Biochemist: A binder has to displace water from a surface that mixes greasy, polar and charged groups, and offer each something in return. Here that surface belongs to a bacterial molybdopterin synthase sulfur carrier subunit.

The target sequence is: MGPAPTITIHVPGPLRTYCAGAAQLSISAHTVRAALEDLEWSQSALYRNVCDETGTLRRHLNVFVNADNVRDLDGIDTTLTPGDVLTILPAVSGG

The starting 67-residue minibinder is: SAIEAEIRRHLGNIIGLINLSVLVAEEGPESATAQELLRIMAEAARKQLAFVEKLVPLYKKEIAENQ

Predicted structure:
């Protein structure tokens, strides 16, 4: 397996308080799941506000890989390539 | 209905894109980050528009069948 691709994560304003005000983060990961697992170690407060205790993306959030919502792809198992952009965004109020 | 669920999913994606526009405003439009986010917005919006174009004939068919 090759080295994990480096990708950019854009953090929405309401969540930036959980990563010291950072608007974006750089992480190396092969999948969205692996990127979220990296956040659990590197940005634990952000992670707790993005994922629930089972490691599942909270339902009030969307994650886009480039222009695609991961819900339209393989969910958090979606594969990443170098230079991919993950964007964390609020979703329509929880249903 | 299955059509209503699909519409809600795509409206959720559109609202996400609106929230992305707030991120662009916060970054300042001259930044490389804002320009990257704008390209992503345009691509995502095109995908949502393409989905809506697929739904229009399904919606027209549903209306005709209910009359």
């Amino acid at each position: 397996m090759g080295p994990a691709p480096t990708i950019t994560i854009h953090v929405p304003g309401p969540l930036r308080t959980y990563c010291a005000g950072a608007a974006q983060l750089s992480i190396s990961a092969h999948t969205v799941r692996a990127a979220l697992e990296d956040l659990e170690w590197s940005q634990s407060a952000l992670y707790r506000n993005v994922c629930d205790e089972t490691g599942t993306l909270r339902r009030h959030l969307n994650v886009f890989v480039n222009a695609d919502n991961v819900r339209d792809l393989d969910g958090i198992d979606t594969t990443l390539t170098p230079g991919d952009v993950l964007t964390i965004l609020p979703a329509v109020s929880g249903g | 209905s299955a059509i209503e669920a699909e519409i809600r999913r795509h409206l959720g994606n559109i609202i996400g894109l609106i929230n992305l526009s707030v991120l662009v405003a916060e970054e300042g439009p001259e930044s490389a980050t804002a320009q990257e986010l704008l390209r992503i917005m345009a691509e995502a919006a095109r995908k949502q528009l393409a989905f809506v174009e697929k739904l229009v004939p399904l919606y027209k068919k549903e209306i005709a069948e209910n009359q």

Structural biologist: All the structures and outcomes here are computed predictions, untested by experiment. Each design is compared with the reference, the best so far.

Biochemist: Does Ile15Gln make the binder bind better?

Structural biologist: No, predicted binding is worse. An amide replaces a hydrophobic side chain in the binder's first helix, but neither version docks reliably, so I have no contacts to interpret.

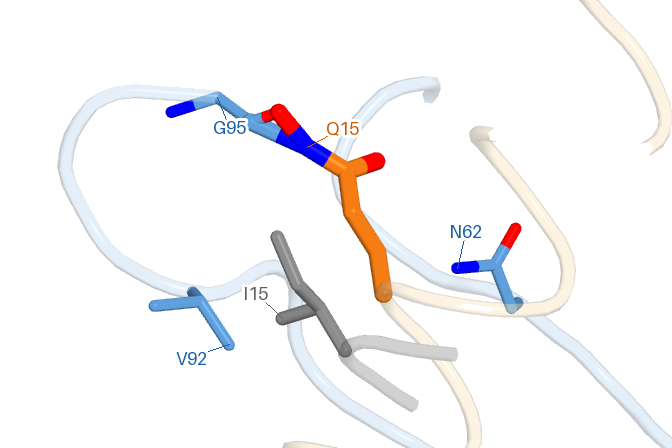
Ile15Gln, with the old side chain gray, the new one orange, and target Asn62, Val92 and Gly95 blue. Here and below, any dashes link polar atoms that lie close in one sampled model; the discussion ignores those that don't recur across predictions.

Biochemist: Would you expect Leu37Thr to help it engage the target?

Structural biologist: No, it should hinder engagement. This is in the second helix, and threonine generally suits helices less than leucine does, but the binder's placement remains uncertain.

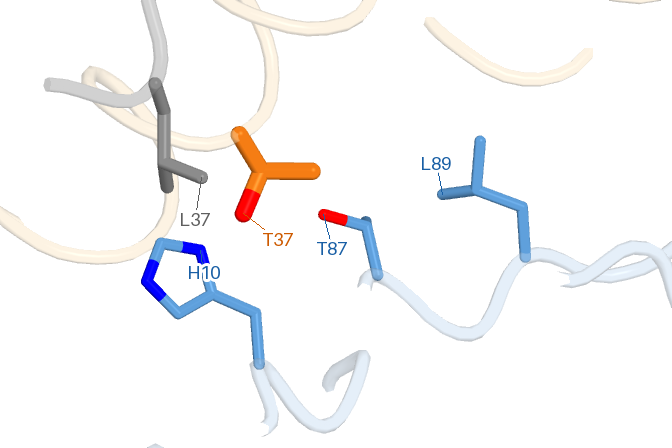
Leu37Thr with target His10, Thr87 and Leu89.

Biochemist: Is Ala44Trp an upgrade?

Structural biologist: No, a predicted downgrade. The second helix may lack room for an indole there, though without a trustworthy pose that is a guess.

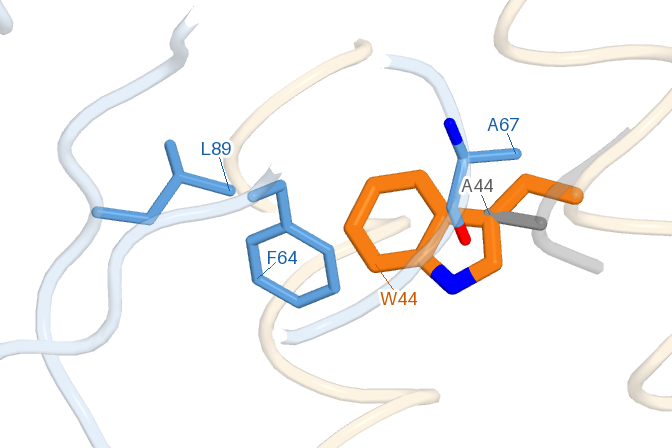
Ala44Trp with target Phe64, Ala67 and Leu89.

Biochemist: Do Arg9Glu and Glu43Asp together make it stickier?

Structural biologist: No, less sticky, as modelled. One reverses a charge on the first helix and the other shortens an acid on the second. Docking stays unresolved, and I can't separate their effects.

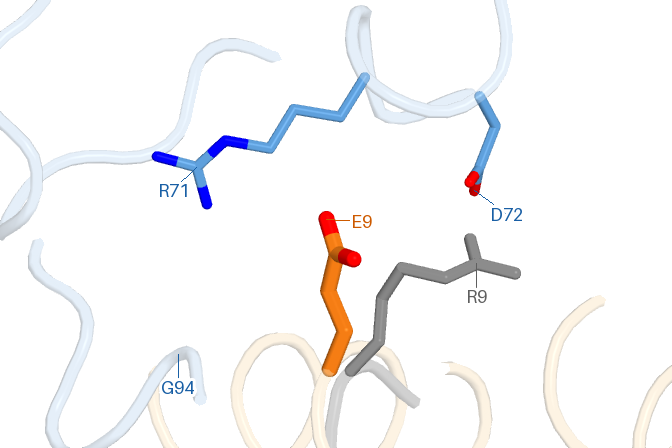
Arg9Glu with target Arg71, Asp72 and Gly94.

Biochemist: Does Arg9Gly improve binding?

Structural biologist: No, predicted binding stays about the same. With or without that side chain, the binder finds no convincing position.

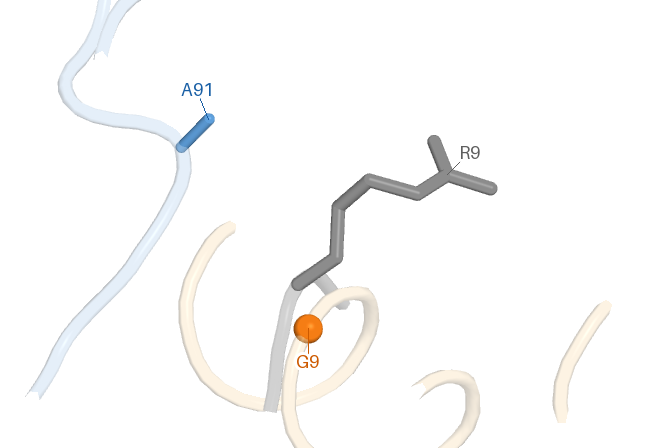
Arg9Gly with target Ala91, the old binder laid onto the new pose.

Biochemist: Should Lys47Trp help engagement?

Structural biologist: No, it is expected to hinder it. A flexible cation on the second helix becomes a bulky aromatic, with no dependable contacts to explain the loss.

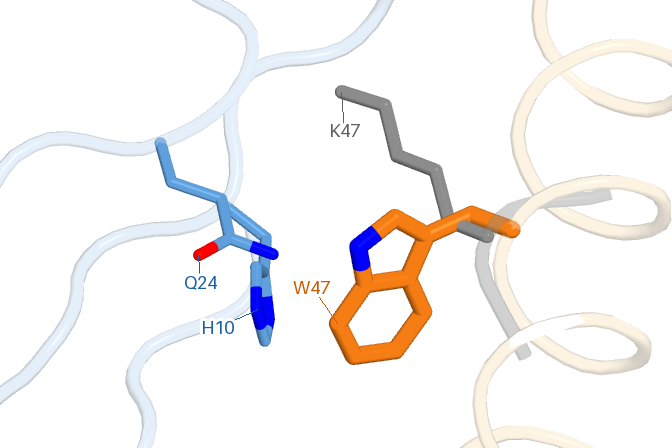
Lys47Trp with target His10 and Gln24, the old binder superimposed on the new pose.

Biochemist: Is Ile15Met an upgrade?

Structural biologist: No, a computed downgrade. Both glutamine and methionine fall short, so isoleucine's branched shape may matter, but the pose is still uncertain. The start remains the reference.

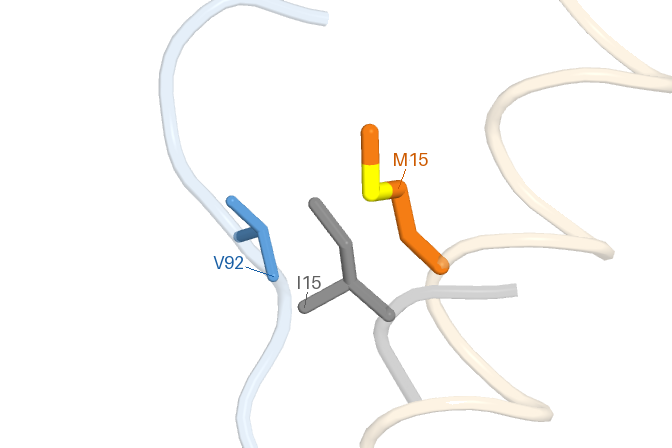
Ile15Met with target Val92.

Biochemist: Does Leu23Glu make it stickier?

Structural biologist: Yes, far stickier in the prediction, and this becomes the reference. The binder now has a defined pose. Glu23, on its first helix, forms a salt bridge with target Arg16 and a hydrogen bond to the backbone of target Gly13. Leucine's side chain can do neither, so the carboxylate probably anchors the binder against this helical stretch of the target.

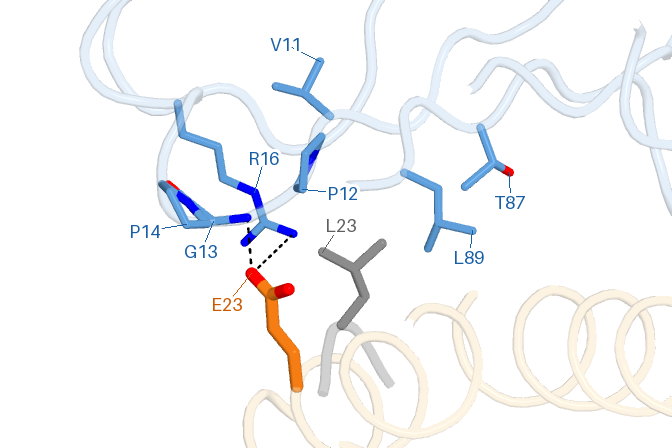
Leu23Glu with target residues including Pro12, Gly13, Pro14 and Arg16.

Biochemist: Does Thr33Ser make it bind better?

Structural biologist: Yes, predicted binding goes up, and the substitution is kept. Either residue, on the second helix, only grazes target Gln24, so the contacts don't explain the gain.

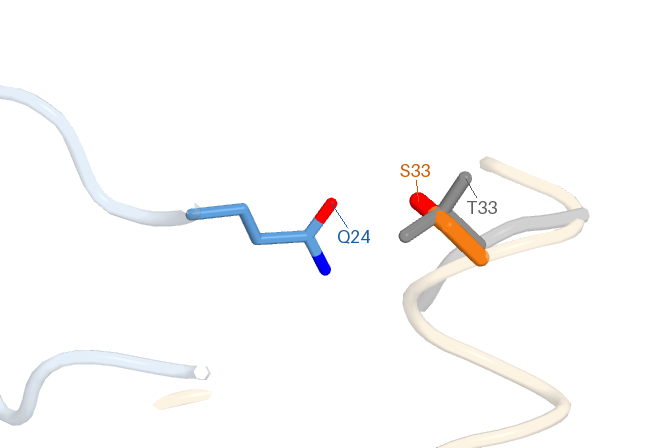
Thr33Ser with target Gln24.

Biochemist: Would you expect Arg9Tyr with His10Arg to help?

Structural biologist: Yes, they should help, and both join the reference. On the first helix, Arg9 lies against target Arg71 and pairs with target Asp72. Tyr9 still rests on Arg71, also meets target Asn62, and hydrogen bonds to that residue and target Asn69. Arg10 takes over the salt bridge to Asp72, which the binder's His10 hardly reaches, though it brings a like charge near Arg71.

Elsewhere, binder Glu6 gains a salt bridge to Arg71. Binder Asn13 switches its hydrogen bond from Asn62 to Asn69 and settles against target Leu89, while binder Gln48 loses its hydrogen bond to Asp72. The polar network seems better matched overall, but neither substitution can take the credit alone.

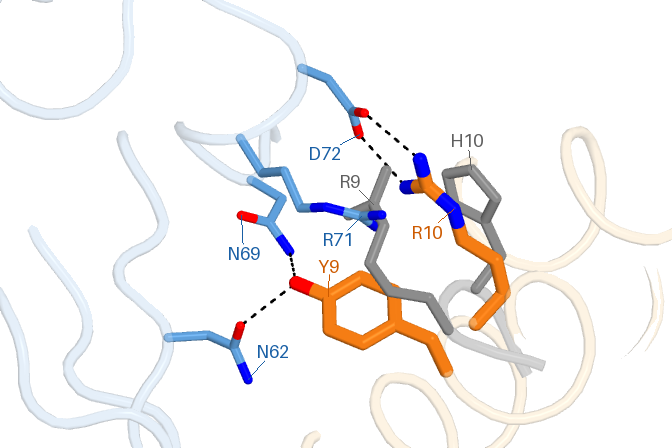
Arg9Tyr and His10Arg with target Asn62, Asn69, Arg71 and Asp72.

Biochemist: Is Glu6Asp with Arg10Tyr an upgrade?

Structural biologist: No, a predicted downgrade. Asp6 keeps the salt bridge to target Arg71, but neutral Tyr10 merely brushes target Asp72. Binder Asn13 also leaves target Phe64, and its hydrogen bond returns from target Asn69 to Asn62. Losing Arg10's ion pair is a plausible cause, though the shorter acid may contribute.

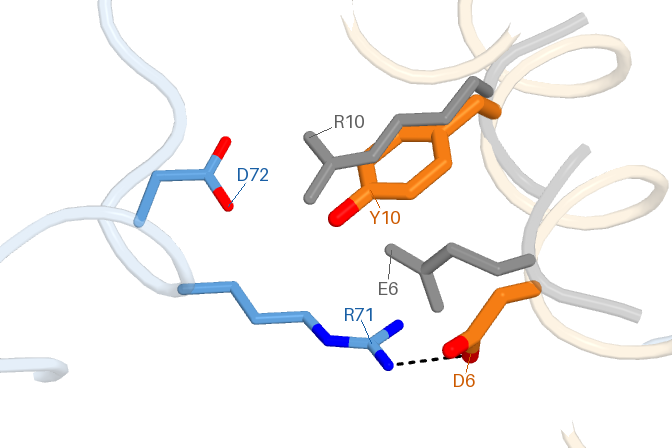
Arg10Tyr and Glu6Asp with target Arg71 and Asp72.

Biochemist: Do Glu23Phe and Glu43Asp make it stickier?

Structural biologist: No, less sticky, as modelled. Phe23 gives up the links to target Gly13 and Arg16 and finds no lasting partner. Asp43 scarcely reaches target Ala67, which Glu43 lies against. Binder Leu20 and Met41 gain contact with target His10, evidently without compensating. I suspect the lost anchor, but this design doesn't isolate it.

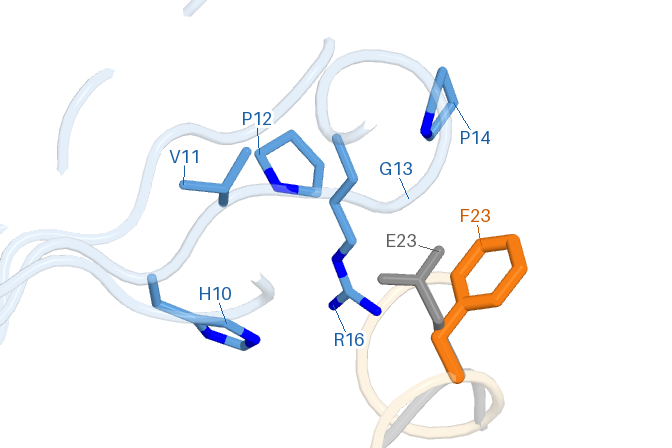
Glu23Phe with target residues including His10, Gly13 and Arg16.

Biochemist: Does Pro29Gly improve binding?

Structural biologist: No, computed binding is about the same, so proline stays. Neither residue in this binder loop holds onto the target. Binder Leu20 and Met41 again meet target His10, with no evident benefit.

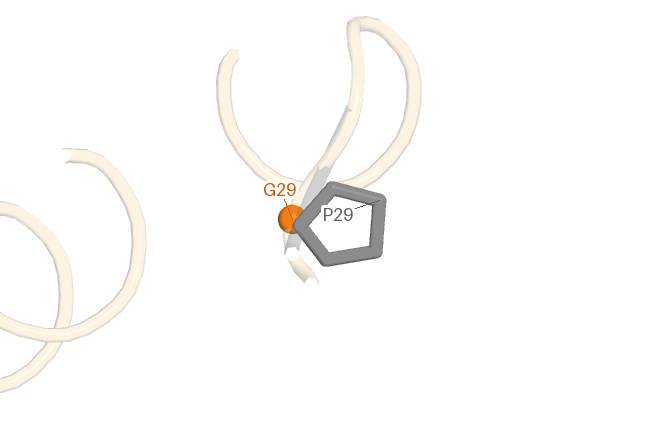
Pro29Gly, with no target residue close enough to draw.

Biochemist: Would Phe51Gln help engagement?

Structural biologist: No, predicted engagement seems unaffected, and the reference stands. Phe51, on the second helix, leans on target Asp72, whereas Gln51 has no persistent contact. A ring against a carboxylate may be worth little, or the contacts of binder Leu20 and Met41 with target His10, which reappear here, may offset the loss.

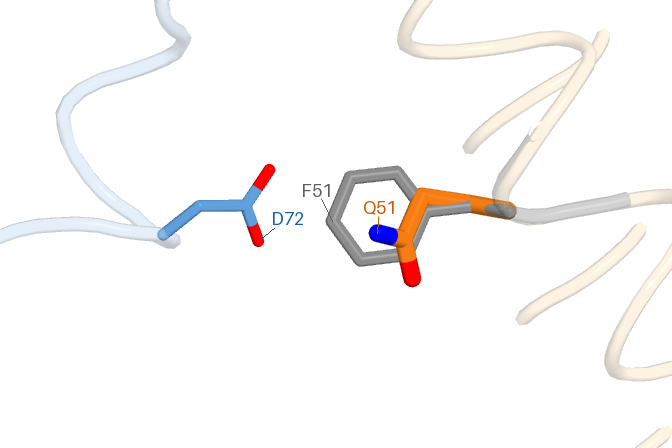
Phe51Gln with target Asp72.

Biochemist: Is Ala44Met an upgrade?

Structural biologist: No, a modelled downgrade. Ala44 sits against target Phe64 and Ala67. Methionine keeps those and reaches target Thr87, while binder Leu20 meets target His10. But binder Asn13 and Leu17 come off Phe64, and Asn13 loses its hydrogen bond to target Asn69. Extra bulk probably props the first helix away, which would fit the tryptophan result too.

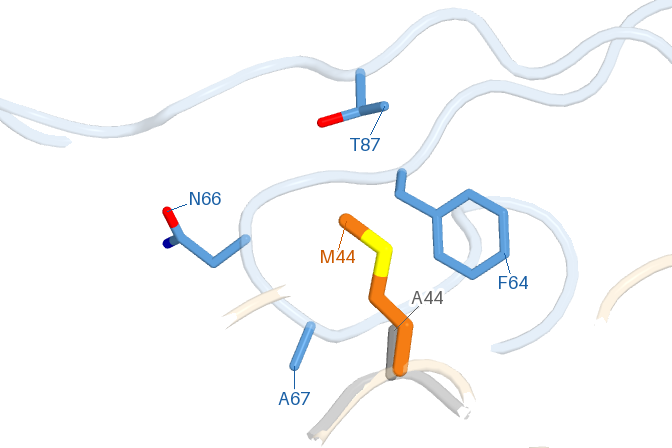
Ala44Met with target Phe64, Asn66, Ala67 and Thr87.

Biochemist: Does Ser33Thr make it stickier?

Structural biologist: No, it is predicted to be about equally sticky, so serine stays. Ser33 has no stable contact in this reference, and threonine just skims target Gln24. Serine's earlier advantage may depend on the surrounding sequence, or may not be robust.

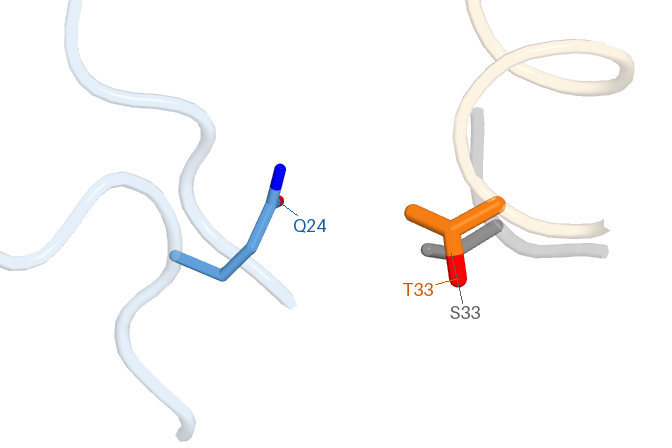
Ser33Thr with target Gln24.

Biochemist: Does Leu58Glu make it bind better?

Structural biologist: No, predicted binding stays about level, and leucine is retained. Neither side chain at this second-helix position engages the target. Binder Leu20 and Met41 pick up target His10, again without apparent gain.

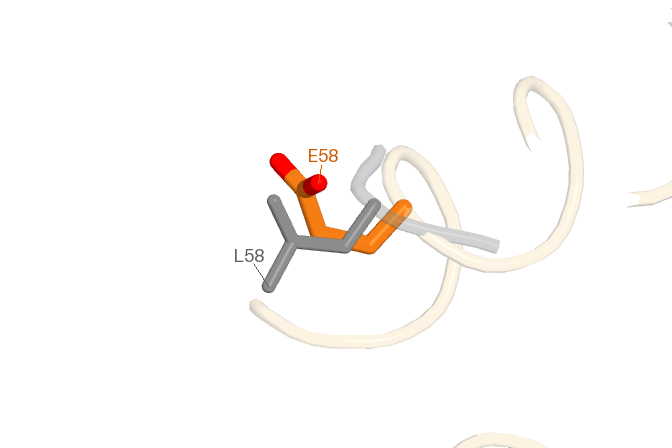
Leu58Glu, with no target residue near enough to show.

Biochemist: Which design is best overall?

Structural biologist: The one carrying Arg9Tyr, His10Arg, Leu23Glu and Thr33Ser. It has a confidently modelled interface and is predicted to bind far better than the start.

Its sequence is: SAIEAEIRYRLGNIIGLINLSVEVAEEGPESASAQELLRIMAEAARKQLAFVEKLVPLYKKEIAENQ

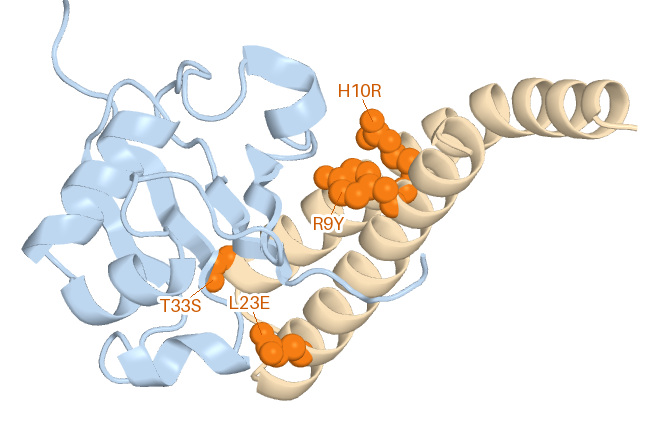
The whole final complex, target pale blue and binder pale orange, with side chains that differ from the start as orange spheres.

Biochemist: So what does this target want from a binder?

Structural biologist: The predictions favor matched charges around a snug, largely nonpolar center. The clearest preference is for glutamate at binder position 23, facing target Arg16 and the Gly13 backbone, with binder Glu27 also pairing with Arg16. At the other end of that helix, they favor Tyr9 and Arg10 together: a hydrogen-bonding ring for target Asn62 and Asn69, and a cation for target Asp72. Binder Glu6 and Lys47 complement target Arg71 and Asp68, respectively.

In the center, binder Asn13 and Leu17 cover target Phe64 and Leu89. The binder's aliphatic side chains extend that patch, with Ile15 on target Val92, Leu20 on Pro12, Leu37 on His10 and Ile40 on Val85. Position 44 is best left small.

The predictions argue against bulk at 44 and, from paired substitutions, against trading the charges at 10 and 23 for aromatics. Replacing Ile15, Leu37 or Lys47 also fares poorly, though only in designs with uncertain docking. The substitutions tried at binder positions 29, 51 and 58 make little difference.